User: The target is an anti-anti-sigma factor from Nocardioides.

Target sequence: MLLVQSPDVPPVAHFSLSGDLDVFGALALRRSLNRAAHLTCTDLRVDLSGVEFVDASALGVMARTWHDLESEPGTTVSLVRTNRQVRELRAATGLGGRLPDVARSALPQHA

Starting minibinder sequence: SSLKDDIEEVLYDGIIITLLAKGKGVRVYPPDFVKNNPKYKKIIDKLLDELEGLSEDEQEKRLREFMDSGKFDYDRFLQ

Folding the sequences together gives this model.
Amino acid sequence: MLLVQSPDVPPVAHFSLSGDLDVFGALALRRSLNRAAHLTCTDLRVDLSGVEFVDASALGVMARTWHDLESEPGTTVSLVRTNRQVRELRAATGLGGRLPDVARSALPQHA
Amino acid sequence: SSLKDDIEEVLYDGIIITLLAKGKGVRVYPPDFVKNNPKYKKIIDKLLDELEGLSEDEQEKRLREFMDSGKFDYDRFLQ
Repeated sequence: MLLVQSPDVPPVAHFSLSGDLDVFGALALRRSLNRAAHLTCTDLRVDLSGVEFVDASALGVMARTWHDLESEPGTTVSLVRTNRQVRELRAATGLGGRLPDVARSALPQHA
Repeated sequence: SSLKDDIEEVLYDGIIITLLAKGKGVRVYPPDFVKNNPKYKKIIDKLLDELEGLSEDEQEKRLREFMDSGKFDYDRFLQ
């Protein structure tokens, strides 16, 4: 699993994942998100468009990570893109409010 | 928190999410029910003992070996 953080535009930090998202990838993401939040990025955006598979342990890690980060006022964490497995598992577990999609108006439209 | 502490919490979270996905559809965190289950506690405690004193890089490598071994299976509790 590969994790890439784009150059920051504070308060926004953007993270892209690819490959299979397992517990290792989720732990690496957790550490990167915590570091970005410590460095004053409070709008944390995670792109899963390159992810082919997400296991249940990875979703568990993400839900706890979102919860911990959002306990700090003004911090939001959101998914830029998902896949069908993530959306179906998120719906089945009731995690929609815990793992929200990024608002459409927040996406860059200009290259 | 340390990587070892994060590993403990995330393995239990994986069990909780698996239970919710298979059994309910309404998210509830039953923390003591899962953490006190001897089926998972024995396996997880053994891993955590092995992580004690290791660097974070070694802990990540050990966790990978543990997960790849097939000895920890989230569905085992539900079957």

All structures and binding effects discussed here are predictions, not measurements.

Would V10A with L20K tighten or loosen the binder's grip on the target?

Model: Loosen it, by prediction. In the binder's first helix, Val10 rests against the target's Val23, Leu27 and Val61, and Leu20 against its Thr93. The mutant cannot be placed reliably on the target, so lost hydrophobic packing is only a guess, and neither change can be singled out.

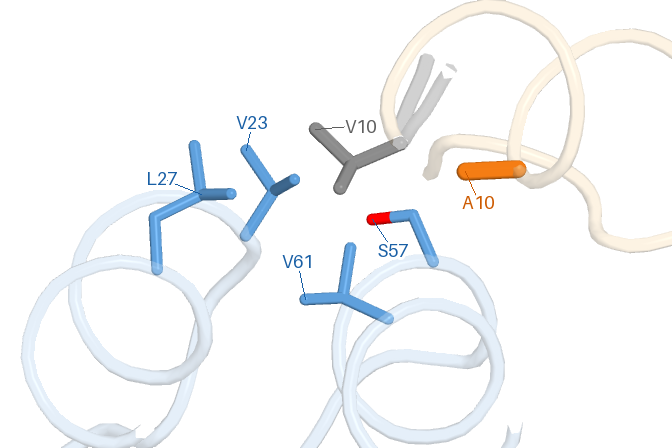
V10A is shown near target Val23, Leu27, Ser57 and Val61, with the old side chain gray, the new one orange and target residues blue. Throughout, dashed lines are the polar contacts of just the one model drawn; some don't hold up in repeat predictions, and the text doesn't count them.

User: Would one expect L63F to bind less well than the running best, still the starting design?

Model: No, better binding is expected, and L63F is carried forward. Leu63, in the binder's fourth helix, meets only the target's Phe24, whereas phenylalanine also reaches its Val23 and Leu27. The larger ring probably covers this hydrophobic patch more fully.

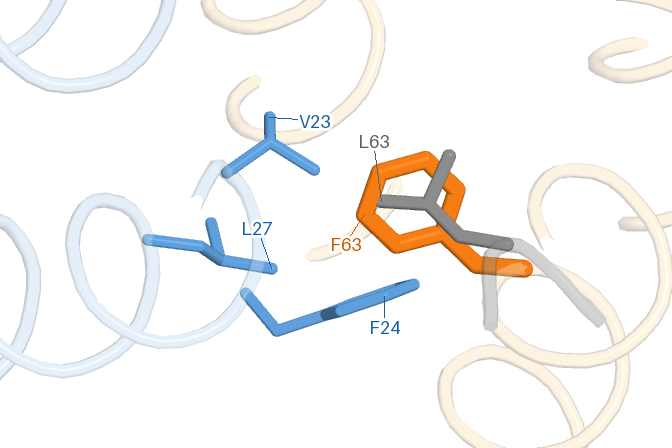
L63F is shown with target Val23, Phe24 and Leu27.

User: Is it fair to say that F33Y outperforms the running best?

Model: No, predicted binding is on par, so the running best stands. Neither ring makes lasting contact with the target from this spot in the binder's second helix, which may be why the added hydroxyl matters little.

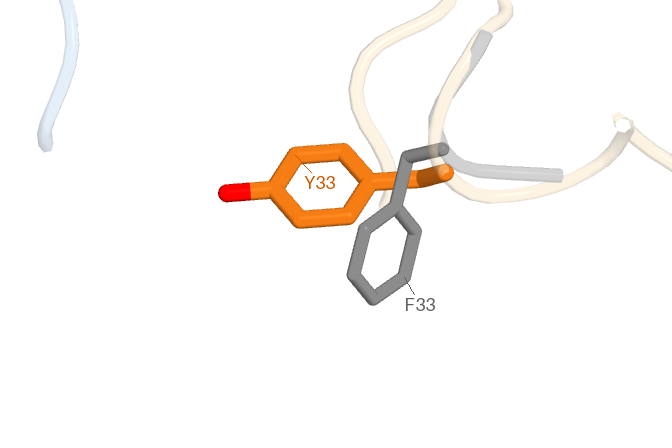
F33Y is shown with the old binder overlaid on the new pose and no target residue close enough to draw.

User: Would V10A, D32S and K35R together tighten or loosen the grip?

Model: Tighten it, in the model, and all three are kept. Binder Ala10 only grazes the surface that valine pressed against, and positions 32 and 35 in the second helix have no stable contact before or after. But the binder shifts, its Glu9 settling against target Arg64 and its Tyr74 hydrogen-bonding to target Ser57. The new seating may explain the gain, though no single change can be credited.

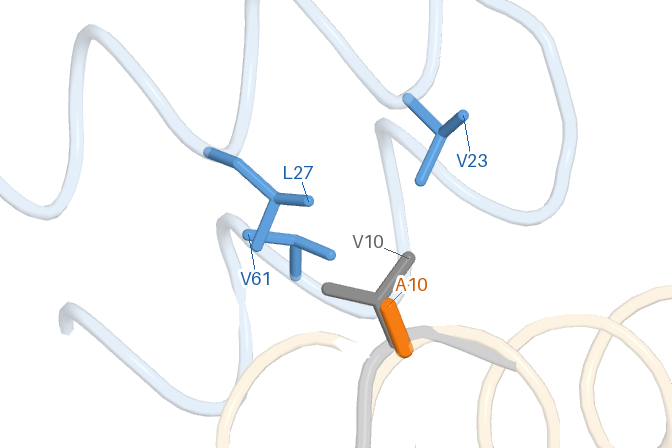
V10A is shown near target Val23, Leu27 and Val61, with the old binder overlaid on the new pose.

User: Should one anticipate weaker binding from G14N?

Model: Yes, weaker binding is anticipated, and the change is dropped. Gly14, in the binder's first helix, lies close to target Ala56 and Ser57. Asparagine presses against that serine, which loses its hydrogen bond to binder Tyr74. There seems to be little room for a side chain here.

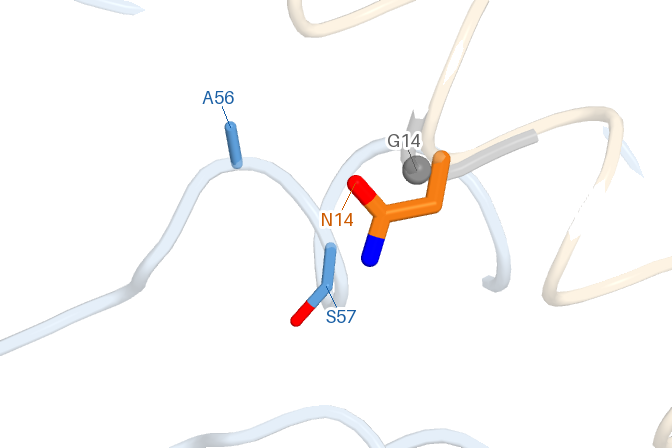
G14N is shown with target Ala56 and Ser57.

User: Does the mutant with F33Y and Q59I outperform the running best?

Model: It does, by prediction, and both changes stay. Binder Tyr33 has no lasting contact, and Ile59, in the fourth helix, just brushes target Phe24. As the pose moves, binder Leu3 and Ile7 also meet Phe24, while binder Asp6 trades a salt bridge with target Arg30 for packing against Leu27. Since F33Y alone makes little difference, Q59I or the pairing probably helps, perhaps by burying that hydrophobic patch better.

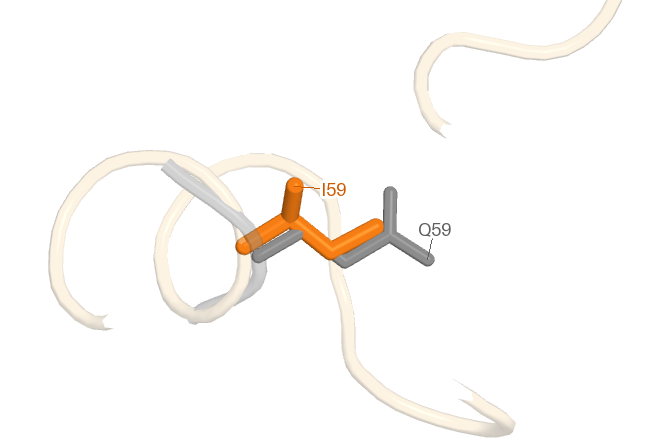
Q59I is shown with the old binder overlaid on the new pose and no target residue within drawing range.

User: Would G23K, P31I and K71E strengthen or weaken the hold?

Model: Strengthen it, as modelled, making this the running best. Binder loop position 31 goes from skimming target Val102, Arg104 and Ser105 to skimming Asp55 and Ser57, while positions 23 and 71 make no regular contact. In the shifted pose, binder Ala10 gains a backbone hydrogen bond to target Ser57, and binder Ile17 meets target Ala56 and Leu95. Replacing the rigid proline may let the loop settle differently, but its effect is not isolated.

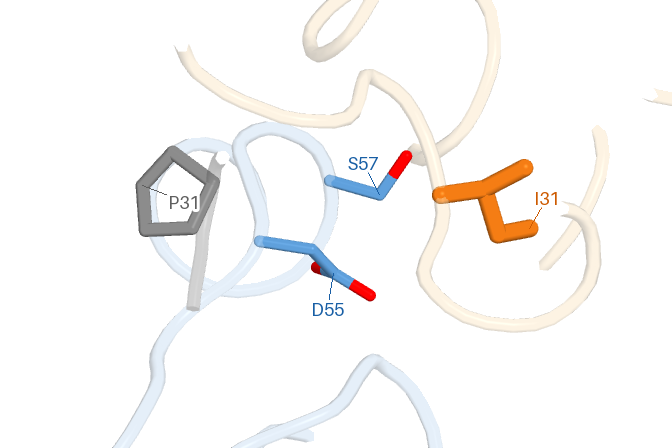
P31I is shown near target Asp55 and Ser57, with the old binder overlaid on the new pose.

User: Would one expect A10S with L20W to bind less well?

Model: Yes, much weaker binding is expected. Binder Ser10 keeps the backbone bond to target Ser57 and adds a hydrogen bond to Arg64, and Trp20 sits on target Thr93 as leucine does. However, binder Tyr29 and Phe77 lose their packing on target Phe53 and Phe24, respectively. An extra hydrogen bond apparently cannot make up for disturbed aromatic contacts.

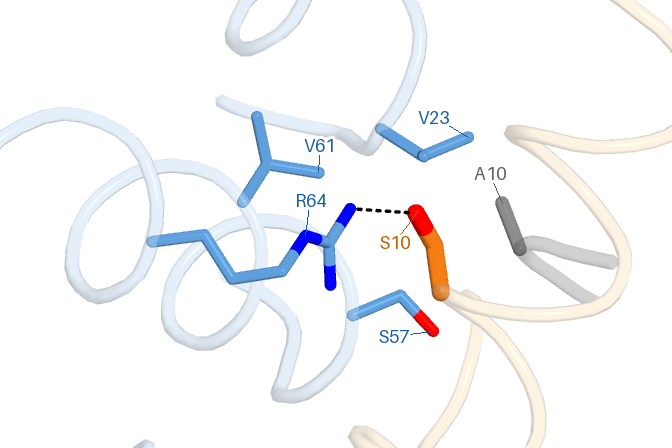
A10S is shown with target Val23, Ser57, Val61 and Arg64.

User: Is it accurate to say that L11H beats the running best?

Model: No, it is predicted to fall far short. Leu11, in the binder's first helix, lightly touches target Ser57. Histidine grazes Val23 as well, and binder Phe77 comes away from target Phe24. These small differences do not explain so large a loss, although a polar ring might upset the binder's own packing.

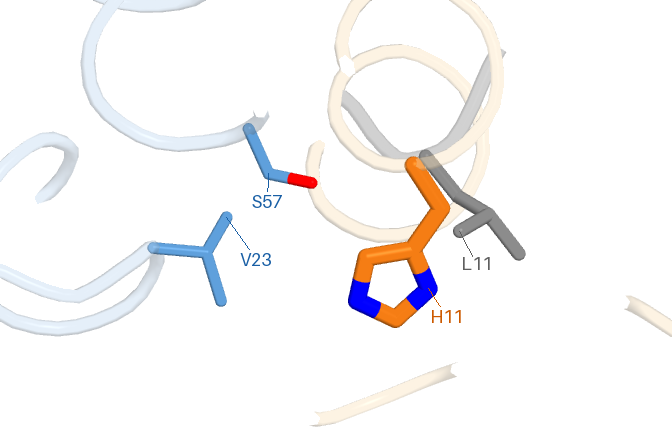
L11H is shown with target Val23 and Ser57.

User: Would L20F with I31V tighten or loosen the grip?

Model: Loosen it greatly, the model suggests. Binder Phe20 still lies on target Thr93, and Val31 still skims target Asp55 and Ser57. Yet the pose shifts, pulling binder Ile17 off target Leu59 and Leu95, and binder Val28 off target Asp55. Even conservative changes can apparently unseat their neighbours.

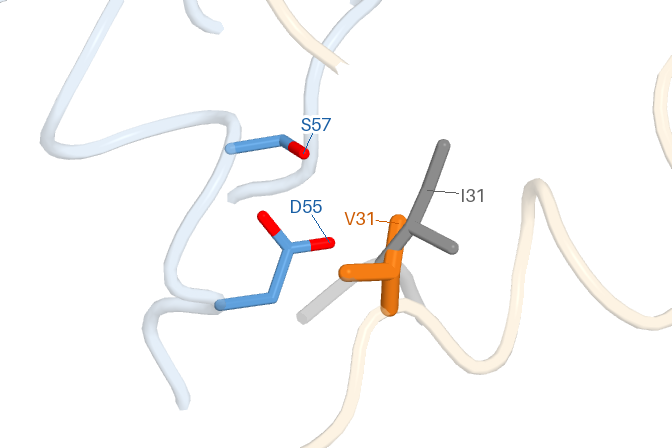
I31V is shown with target Asp55 and Ser57.

User: Should one anticipate poorer binding from I17K, A21G and Y29Q?

Model: Yes, far poorer binding is anticipated. In the running best, Ile17 nestles among target Ala56, Leu59 and Leu95, Ala21 brushes target Leu89, Ala92 and Thr93, and Tyr29 leans on target Phe53. The mutant has no dependable pose to compare. A charge facing hydrophobic residues, a helix-loosening glycine and a lost ring could each contribute.

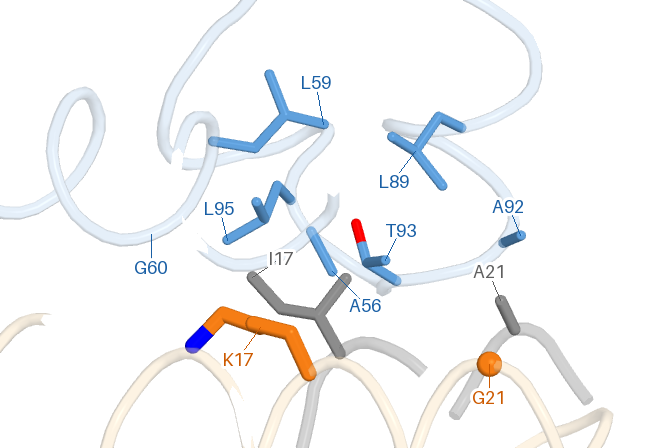
I17K and A21G are shown with target residues including Ala56, Leu59, Leu89, Ala92 and Leu95.

User: Do L3S, I7L and S32N together outperform the running best?

Model: No, they underperform badly in the prediction. In the running best, Ser32 now lies against target Phe53 and Asp55, hydrogen-bonding to the aspartate through both backbone and side chain. Asparagine keeps none of this, and the pose moves. Binder Leu7 retains the packing on target Val23 and Phe24, while Ser3 gives up only a faint touch on target Leu27. That makes S32N the likeliest cause, though it is not tested alone.

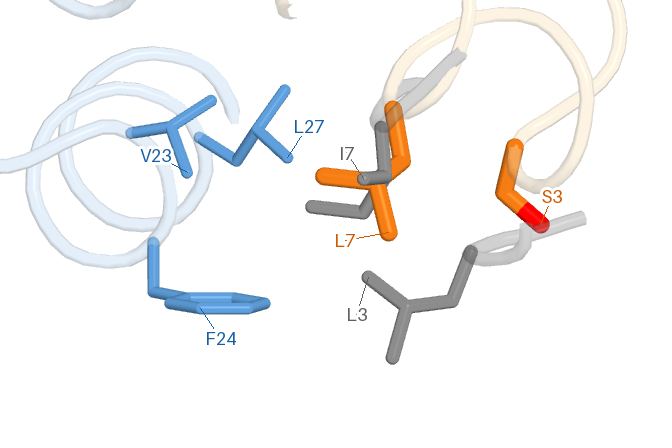
I7L and L3S are shown with target Val23, Phe24 and Leu27.

User: Would E9D, Y29F and I31P make the grip firmer or looser?

Model: Much looser, as computed. Binder Asp9, shorter than glutamate, loses the salt bridge to target Arg64. In the binder's loop, Phe29 keeps the contact with target Phe53 and the backbone bond to Ala56, and Pro31 presses on target Ser57. But the pose shifts, and binder Pro30 loses its hydrogen bonds to that serine. Either set of lost polar contacts could matter.

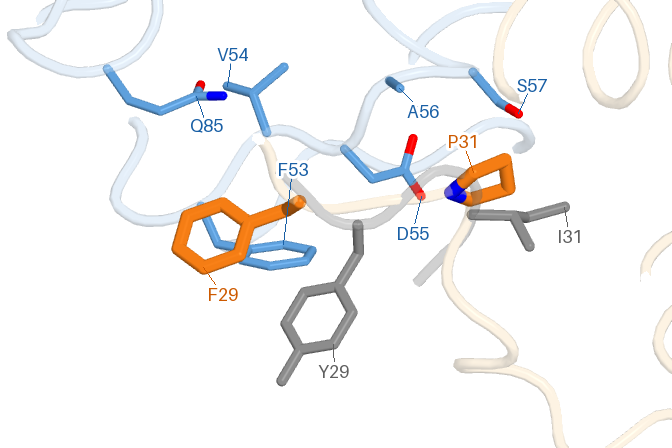
Y29F and I31P are shown with target Phe53 through Ser57 and Gln85.

User: Would one expect I17L, P30V and R35E to bind less well than the running best?

Model: Yes, a large loss is expected. Binder Arg35 by now forms a salt bridge with target Asp20 and rests on Phe53. Glutamate does neither, and the aspartate may repel it. The binder's loop also slips, with Val30 bonding to the backbone of target Ala56 and Ile31 taking over the bond to Ser57. Binder Leu17 swaps target Ala56 for Thr93. These effects cannot be separated.

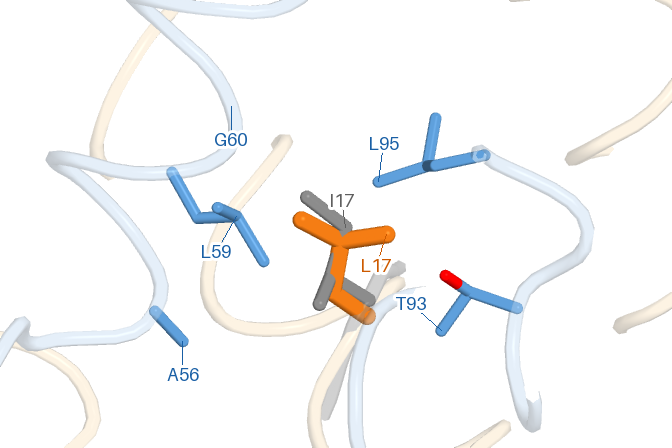
I17L is shown with target Ala56, Leu59, Gly60, Thr93 and Leu95.

User: Is it fair to say that I17V, V26M and V28I improve on the running best?

Model: No, predicted binding is much worse. In the binder's loop, Met26 and Ile28 meet the same target residues as the valines do, so their bulk finds no new partners. The shorter binder Val17 keeps target Ala56 but no longer reaches Leu59 or Leu95, plausibly leaving that patch underfilled. Binder Ala10 also loses its bond to target Ser57.

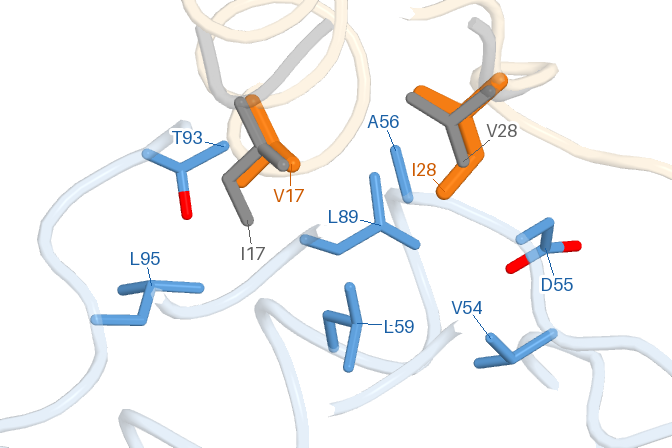
V28I and I17V are shown with target residues including Asp55, Ala56, Leu59, Leu89 and Leu95.

User: Would D6T, I17V and I31M tighten or loosen the hold?

Model: Loosen it, according to the model. Binder Val17 again falls short of target Leu59 and Leu95, and the bond from binder Ala10 to target Ser57 again disappears. Binder Thr6 stays on target Leu27, while Met31 gains packing on target Val23 and Ser57. That gain might soften the loss, but the accompanying changes differ too much to be sure.

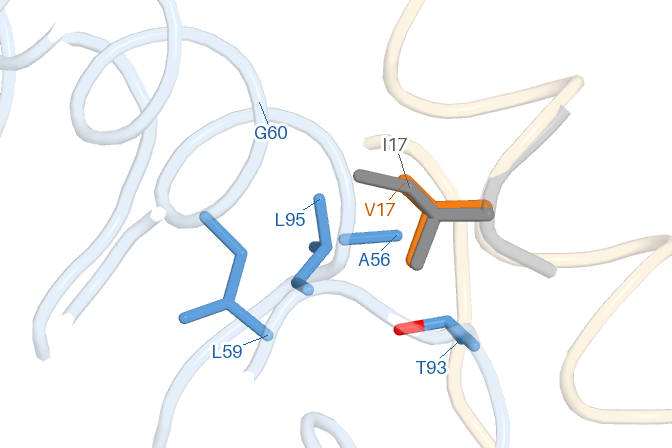
I17V is shown with target Ala56, Leu59, Gly60, Thr93 and Leu95.

User: Should one anticipate weaker binding from P30F?

Model: Yes, a steep drop is anticipated. The backbone of binder Pro30 hydrogen-bonds to both the backbone and side chain of target Ser57. Phenylalanine loses these bonds and lies against target Ala56 instead. The pose moves, and target Asp55 loses packing from binder Val28 and the backbone bond from binder Ser32. Proline probably holds the loop in a shape that matches the target's loop.

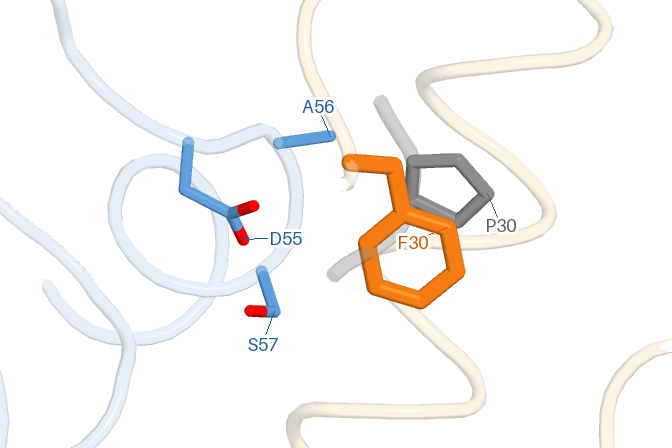
P30F is shown with target Asp55, Ala56 and Ser57.

User: Does the mutant with G14Q, T18L and V28F outperform the running best?

Model: No, it is computed to bind far less well. Binder Gln14 and Leu18 sit more firmly on target Ala56, the glutamine hydrogen-bonds to target Ser57, and binder Phe28 keeps valine's partners. However, Ser57 loses its bonds to the binder backbone at Ala10 and Pro30. The added bulk may wedge the two proteins apart there.

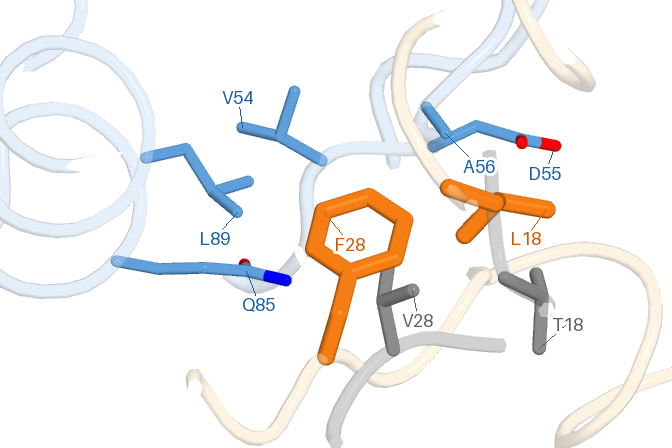
V28F and T18L are shown with target Val54, Asp55, Ala56, Gln85 and Leu89.

User: Would L11F, D13S and F77L tighten or loosen the grip?

Model: Loosen it sharply, by prediction. Binder Ser13 lacks aspartate's salt bridge to target Arg64, and Leu77, in the fifth helix, loses the contact with target Phe24. Binder Phe11, like leucine, merely grazes target Ser57. Losing a charge pair and an aromatic contact together probably outweighs the contacts gained elsewhere.

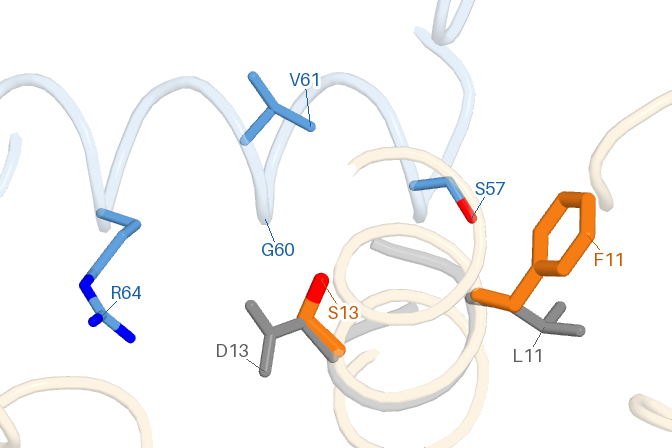
D13S and L11F are shown with target Ser57, Gly60, Val61 and Arg64.

User: Which design comes out best overall?

Model: The one carrying V10A, G23K, P31I, D32S, F33Y, K35R, Q59I, L63F and K71E. It is predicted to bind far better than the start, and its interface is modelled with confidence.

Final sequence: SSLKDDIEEALYDGIIITLLAKKKGVRVYPISYVRNNPKYKKIIDKLLDELEGLSEDEIEKRFREFMDSGEFDYDRFLQ

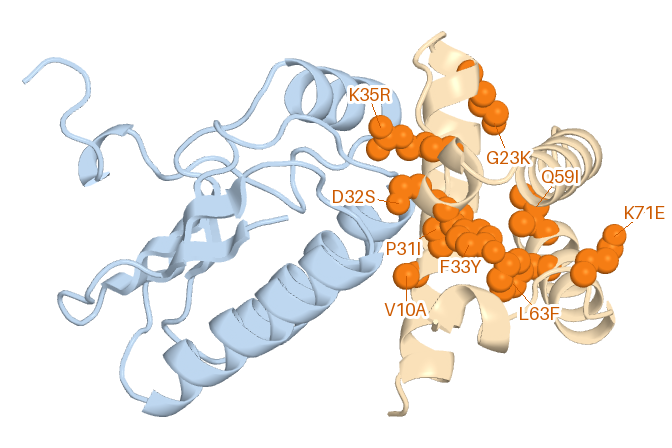
The whole final complex is shown with the target pale blue, the binder pale orange and side chains that differ from the start as orange spheres.

User: What does this target want from a binder?

Model: The predictions favor a close fit along the target's loop from Phe53 to Ser57. The binder's backbone hydrogen-bonds to it at Ala10, Tyr29 and Pro30, with proline apparently setting the shape. Polar side chains complete the fit: a small hydroxyl at binder position 32 for target Asp55, a positive charge at 35 for target Asp20, and acidic Glu9 and Asp13 for target Arg64.

They also favor hydrophobic side chains of matching size. Binder Ile17 covers target Ala56, Leu59 and Leu95, binder Leu20 meets target Thr93, and binder Val26 and Val28 meet target Leu89. Target Phe24 is covered by binder Ile7, Phe77 and Leu78. Phenylalanine at binder position 63 helps when introduced, though it is not among the final design's main contacts.

They disfavor asparagine at binder position 14, histidine at 11 and phenylalanine at 30. Less certainly, since these changes come in groups, they disfavor replacing Ile17, Leu20 or Ser32, enlarging Val28 and breaking the salt bridges. New contacts appear to be a poor trade when they cost the binder's backbone its hydrogen bonds to target Ser57.